Mutating a minibinder against an Mth938-like domain-containing protein

The target was the Mth938-like domain-containing protein from an Alphaproteobacteria bacterium.

Target sequence: MPAPDPAQVQVIRTYGPGHFLISGRDWREPVLVMAGATAPWPVTRPEELSADNVAIVRAGAAPAEILVVGCGSRAVFIAPAVRAALKAAGLAIEVVDTGSACRIYNVLLAEGRRVAAALIPL

Starting binder: NSITAEEDGDFIRFRVEEDYRDSDGRWRTLRPVFEVLKDDPDGKEEDVLRDAQVIVRIAKALAERAKQ

Computed backbone of the complex, before any changes:
């Protein structure tokens, strides 16, 4: 299993029905995208978002400050308690459709911000 | 103004500027730029404006966090 190139910034190159192309790798499942790594997001539906299942975005030396959540074709309702837990964990969150989340992630990444994305495929 | 739009050749460019304080306590400015083709029949201009508005909300939330 080849390891990700550690110098390769995780840019969401392409997104479309059922997939993402992120730094030369094709992903066909929900993902957590961070500047230095992409990992599976262990959910099947966006309503499963929790502070626990995205905690990895805060791990390490450069914790994300911003989490952009892409819910698939449309944004979904996320319970206020979940939003409060994410805010308490140090994350400014926005919940949008996946296309918007990908574009916003790339823009904030290019600005040098500590951004992560939690994405459900379209 | 947090969001501005200007024409640049065949494109409309949206600029967002919002100041905020990051988790290290430093002042930062978000200055992202979005571009769409003029008169895009697929409605991409509307998507880009919505994205810019989301970025403004993010910057305001970070600024509010820094005040606490």
């Amino acid at each position: 299993m080849p390891a990700p190139d550690p110098a390769q910034v995780q840019v969401i190159r392409t997104y479309g029905p059922g997939h993402f192309l992120i730094s030369g790798r094709d992903w066909r499942e929900p993902v957590l995208v961070m500047a230095g790594a992409t990992a599976p997001w262990p959910v099947t539906r966006p309503e499963e978002l929790s502070a626990d299942n995205v905690a990895i975005v805060r791990a390490g030396a450069a914790p994300a400050e911003i989490l952009v959540v892409g819910c698939g074709s449309r944004a979904v309702f996320i319970a206020p308690a979940v939003r409060a837990a994410l805010k308490a964990a140090g994350l400014a969150i926005e919940v949008v459709d996946t296309g918007s989340a990908c574009r916003i992630y790339n823009v904030l990444l290019a600005e040098g911000r500590r951004v992560a994305a939690a994405l459900i495929p379209l | 103004n947090s969001i501005t739009a200007e024409e640049d050749g065949d494109f409309i460019r949206f600029r967002v500027e919002e100041d905020y304080r990051d988790s290290d306590g430093r002042w930062r400015t978000l200055r992202p730029v979005f571009e769409v083709l003029k008169d895009d029949p697929d409605g991409k201009e509307e998507d880009v404006l919505r994205d810019a508005q989301v970025i403004v909300r993010i910057a305001k939330a970070l600024a509010e966090r820094a005040k606490q």

All structures and binding outcomes here are predictions, with no measurements behind them.

The first variant, L37F+D47E, left predicted binding essentially unchanged, so the starting design remained the running best. Binder position 37, on the fourth strand, made no lasting target contact as either Leu or Phe. In the helix, Glu47 only grazed target Arg103, as the shorter Asp had.

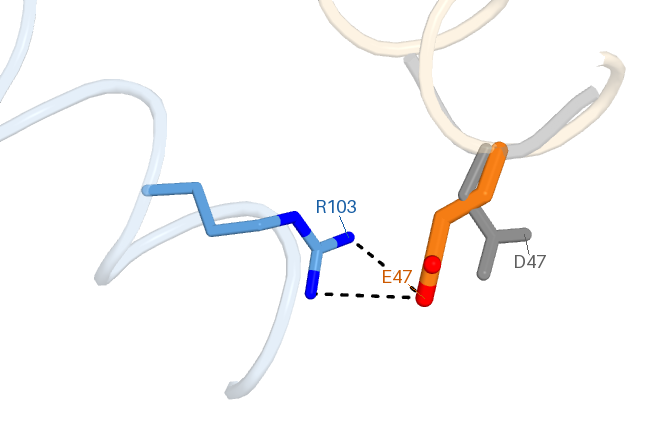
D47E beside target Arg103, with the old side chain in gray, the new one in orange and the target in blue. Here and below, any dashes link polar atoms that lie close in one sampled model; the text follows the consensus of the predictions, so the two can differ.

R28Y+V54P+I55T was predicted to bind far worse, and the binder could not be placed reliably. Its helix had used Val54 against target Glu94, Val96 and Ile104, and Ile55 against Ile104 and Val107. Proline tends to break helices and threonine adds polarity, which probably outweighed any relief from removing the binder's strand residue Arg28 from beside target Arg113.

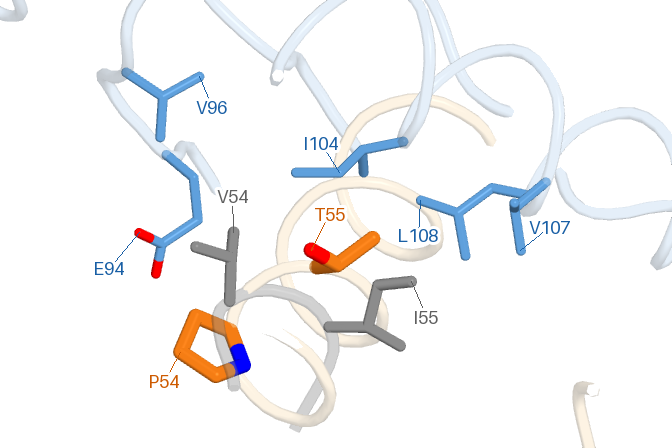
I55T and V54P overlaid on the earlier pose, with target Glu94, Val96, Ile104, Val107 and Leu108.

R31A+D51E was inferior by the score and also gave an uncertain pose. Binder loop residue Arg31 had only brushed target Glu111, whereas Asp51, in the helix, had hydrogen-bonded to target Ser100, rested against Ile104 and formed a salt bridge with Arg103. Glutamate keeps the charge, but its extra length may have fitted that arrangement poorly.

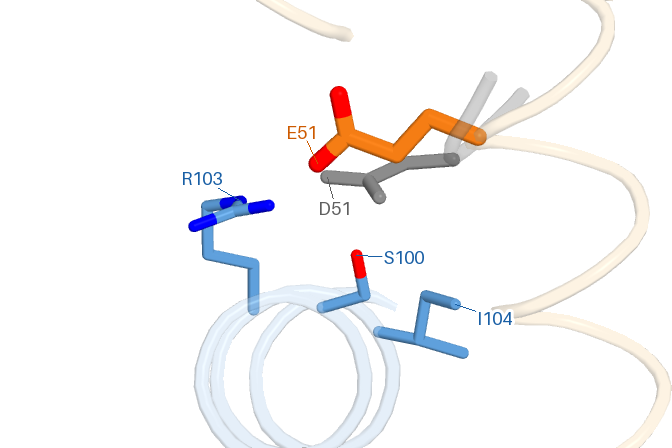
D51E overlaid on the earlier pose, with target Ser100, Arg103 and Ile104.

With L37F+G43I, predicted binding was greatly improved, and this became the running best. Neither position had held a steady contact before. Now the pose shifted, binder Phe37 lay against target Arg13, and loop residue Ile43 met target Arg103. Binder Phe34 and Val36 also reached Arg103, and Asp40 reached target Tyr15, while binder Tyr20 gave up its hydrogen bond to target Arg113. Arginine's long stem and flat head can host nonpolar groups, which may explain the gain, though neither mutation was tested alone.

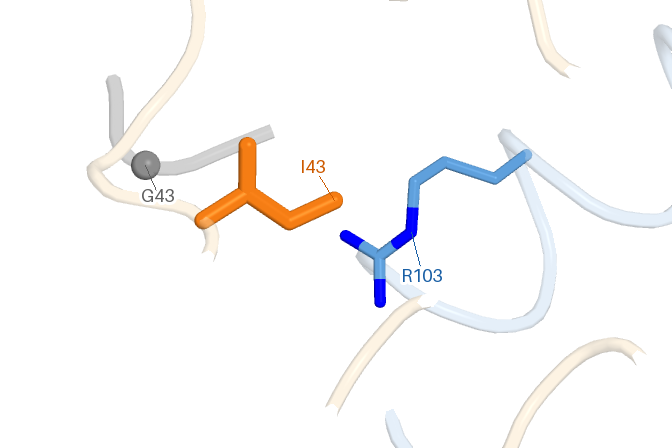
G43I beside target Arg103, with the old binder overlaid on the new pose.

D39E+I43Q was computed to be strongly unfavorable against that new running best. In the binder loop, Gln43 lost the contact with target Arg103, Glu39 lost a faint touch on target Thr14, and Pro41 came away from target Tyr15. The loop as a whole seems to have been seated less well.

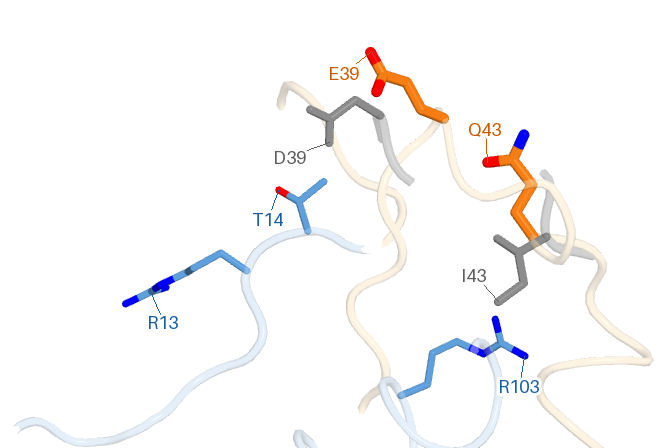
I43Q and D39E with target Arg13, Thr14 and Arg103.

F37E+D51N sharply reduced predicted binding. Binder Glu37 did not hold target Arg13 as the aromatic ring had, despite its complementary charge. Binder Asn51 hydrogen-bonded to target Ser100 and Arg103 but, being neutral, could not keep the salt bridge. The loop's packing against target Tyr15 disappeared too.

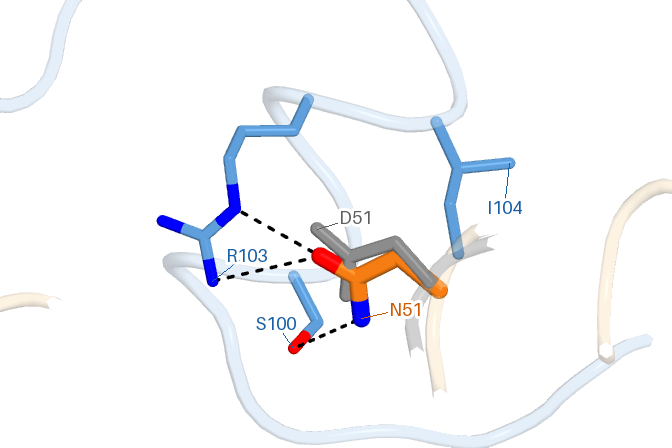
D51N with target Ser100, Arg103 and Ile104.

D39N+D51T+R65H was far inferior by the score, with no dependable pose. Besides removing the charge of binder Asp51, it replaced helix residue Arg65, which had paired with target Glu65 and hydrogen-bonded to the backbone of target Gly90. Histidine is shorter and mostly neutral, so it was probably a poor substitute.

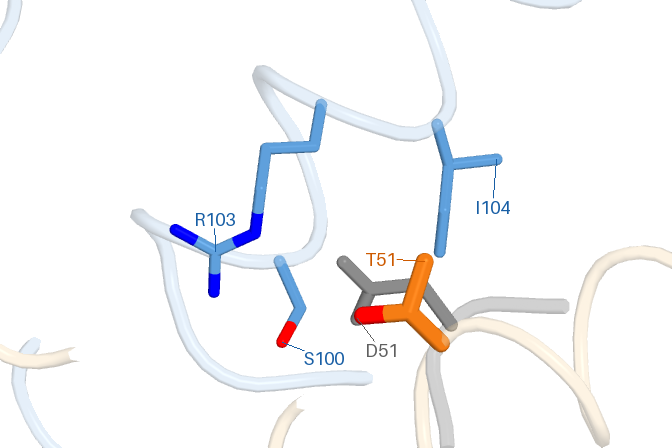
D51T with target Ser100, Arg103 and Ile104.

D51H+R57K was predicted to bind worse. In the binder helix, Lys57 preserved arginine's packing and salt bridge with target Glu94. His51 sat against target Ser100, Arg103 and Ile104, but offered Arg103 a hydrogen bond in place of a salt bridge. That exchange may have contributed, along with lost loop packing on target Tyr15, even though binder Asp40 now paired with Arg103.

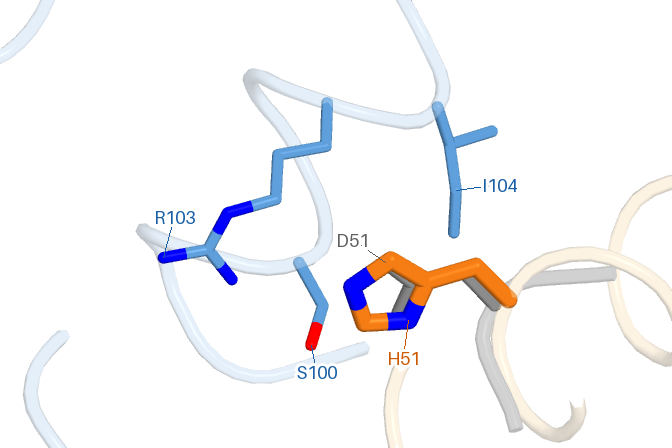
D51H with target Ser100, Arg103 and Ile104.

For D39I+I43V+D51E, predicted binding was greatly reduced. The variant made binder loop position 39 hydrophobic, shortened Ile43 and lengthened Asp51. The latter two had both contacted target Arg103, so the fit there may have suffered, but the model was too uncertain to show new contacts.

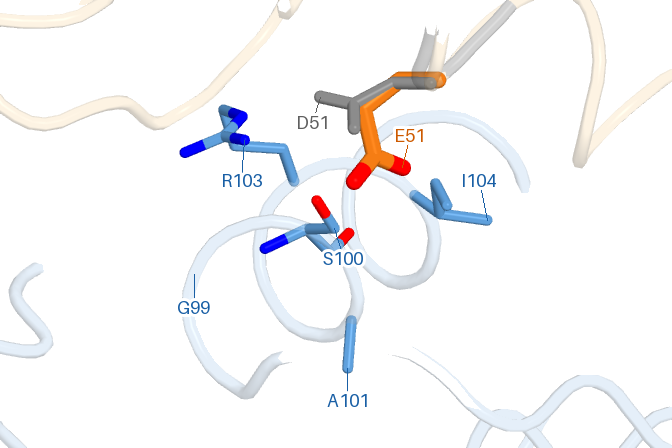
D51E overlaid on the earlier pose, with target Gly99, Ser100, Ala101, Arg103 and Ile104.

D51R+I58M was computed to be highly unfavorable, and the binder adopted a different pose. Its Arg51 found no stable partner, plausibly because target Arg103 repelled it. Helix position 58, which had touched target Ile66 and Glu94 as isoleucine, lay on Glu94, Val96 and Ile104 as methionine, the patch previously covered by binder Val54.

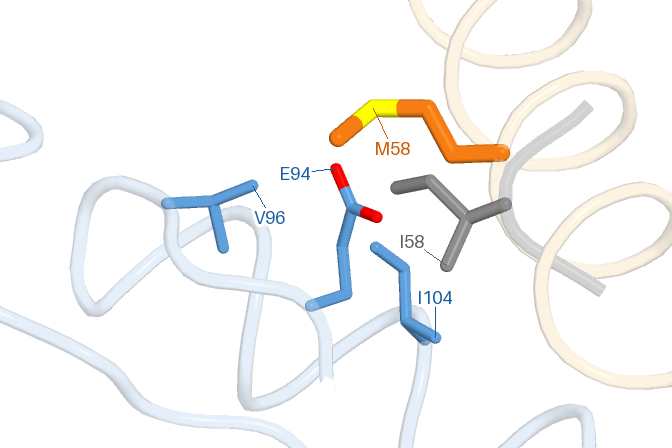
I58M with target Glu94, Val96 and Ile104, the old binder overlaid on the new pose.

V33W+F34D+R65Y was predicted to bind much worse. On the binder's fourth strand, Trp33 made fuller contact with target Val107 than valine had, but Asp34 barely reached Arg103 and Val107, both of which phenylalanine had covered. Binder Tyr65 also lost arginine's links to target Glu65 and Gly90. As at position 37, an acid seemed a poor replacement for a ring beside a target arginine.

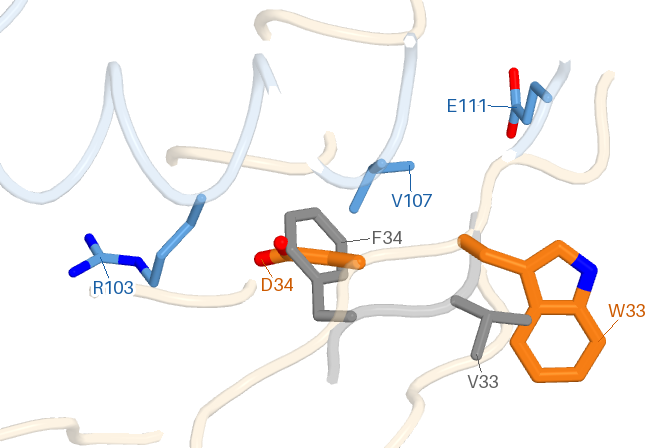
F34D and V33W with target Arg103, Val107 and Glu111.

D39W+I58K+A61I was markedly inferior by the score and yielded no trustworthy pose. Binder Lys58 put a charge where isoleucine had met target Ile66, a likely cost despite the nearby target Glu94. Binder Asp39 and helix residue Ala61 had only skimmed target Thr14 and Ala92, respectively, and their bulkier replacements may have lacked room.

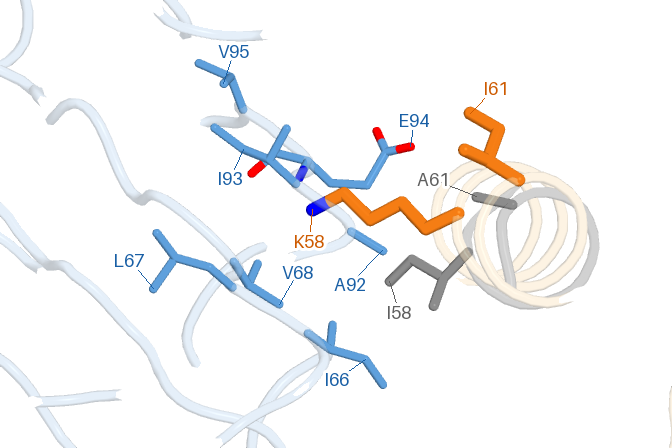
I58K and A61I overlaid on the earlier pose, with target residues including Ile66, Val68, Ala92 and Glu94.

D19N+E35I+D40M was predicted to bind better and became the running best, retaining Phe37 and Ile43. In the binder loop, Asp40 had touched target Tyr15 and hydrogen-bonded to its backbone; Met40 gave up that bond and lay across both Thr14 and Tyr15. A flexible nonpolar side chain plausibly suits this target strand. Binder strand positions 19 and 35 had no persistent target contact before or after, but an indirect contribution cannot be excluded.

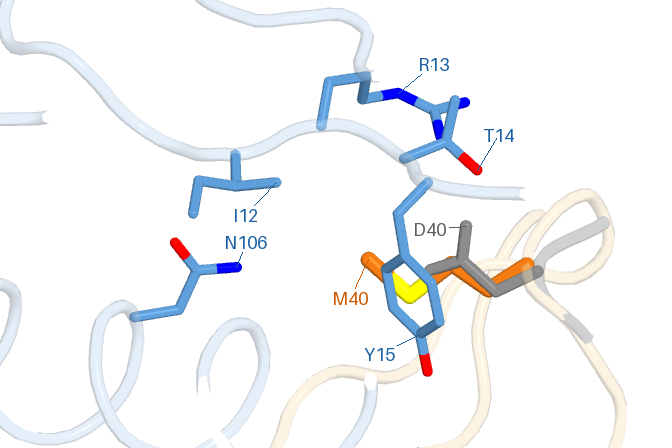
D40M with target Ile12, Arg13, Thr14, Tyr15 and Asn106.

D39N+D51W+R65E greatly reduced predicted binding and left the pose unresolved. In the running best, binder Asp39 now formed a salt bridge with target Arg13, and binder Arg65 hydrogen-bonded to the backbone of target Gly90 and Leu91. Asparagine lacks the charge for the former role, and glutamate lacks the donors for the latter. Tryptophan was probably also too large for the site of binder Asp51.

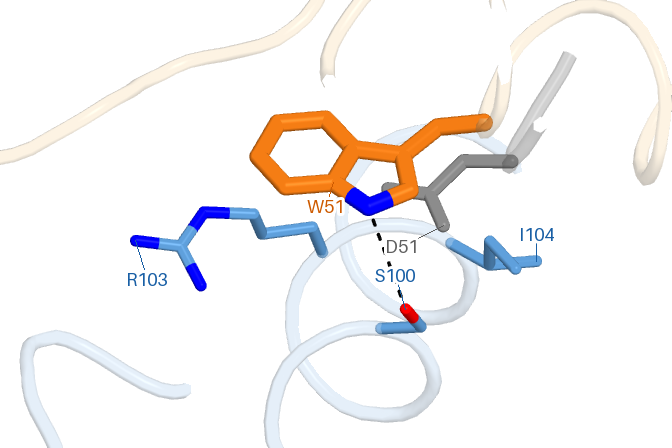
D51W with target Ser100, Arg103 and Ile104.

F37Q+D51A+R65L was computed to be very unfavorable. Binder Gln37 still leaned on target Arg13, but Ala51 kept only the contact with target Ile104, losing Ser100 and Arg103. Binder Leu65 merely grazed target Lys87, Gly90 and Ala92, without arginine's hydrogen bonds. Losing polar anchors at two points along the helix is a likely explanation.

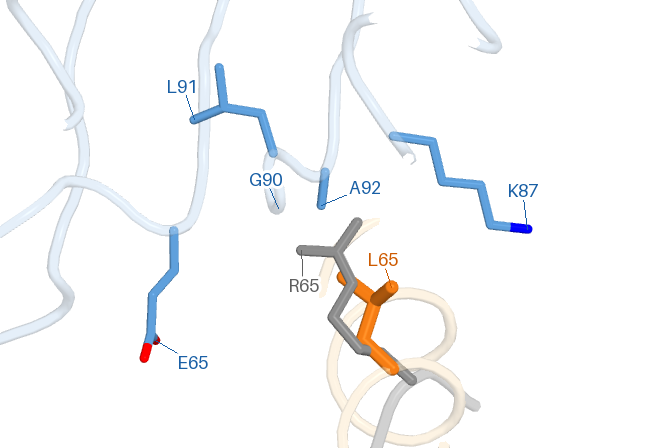
R65L with target Glu65, Lys87, Gly90, Leu91 and Ala92.

With I12V+M40D+I43G, predicted binding was about the same, and the running best was kept. Binder strand position 12 stayed out of the interface. Binder Asp40 packed against target Tyr15 but not Thr14, and Gly43 scarcely reached Tyr15 or Arg103. Meanwhile, binder Asp42 gained a hydrogen bond to Tyr15 and a salt bridge with Arg103. These may have compensated, suggesting that the loop could engage this patch without Met40 and Ile43.

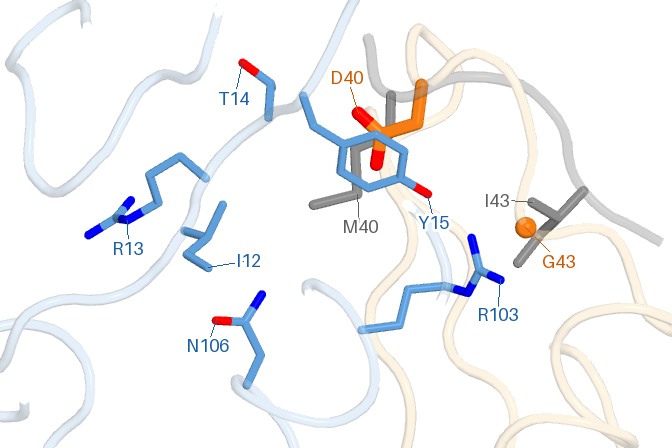
M40D and I43G with target residues including Arg13, Thr14, Tyr15 and Arg103.

The best design overall carried D19N+E35I+L37F+D40M+G43I. It had a confidently modelled interface and was predicted to bind far better than the start.

Final binder: NSITAEEDGDFIRFRVEENYRDSDGRWRTLRPVFIVFKDMPDIKEEDVLRDAQVIVRIAKALAERAKQ

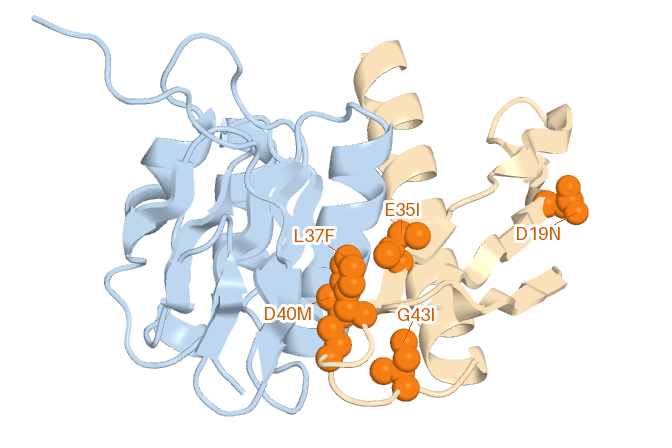
The final complex, with the target in pale blue, the binder in pale orange and side chains that differ from the start as orange spheres.

The predictions favored a binder helix with a hydrophobic face, Val54, Ile55, Ile58 and Leu62, covering target Ile66, Val96, Ile104 and Val107. Polar binder residues flanked it: Asp51 at target Ser100 and Arg103, a basic residue at 57 for target Glu94, and Arg65 at the backbone of target Gly90 and Leu91. Every variant replacing Asp51 or Arg65 was predicted to bind worse, although each carried other mutations too.

Beyond the helix, the predictions favored aromatic rings at binder positions 34 and 37 against target Arg103 and Arg13, and a loop seated on target Thr14, Tyr15 and Arg103. Binder Asp39, Met40, Pro41 and Ile43 provided that seating, and a more polar arrangement using Asp42 did about as well. The changes to avoid, as far as combined mutations can show, were proline or polar residues in the helix's hydrophobic face, acids in place of the two rings, and loss of the short acid at 51 or the arginine at 65.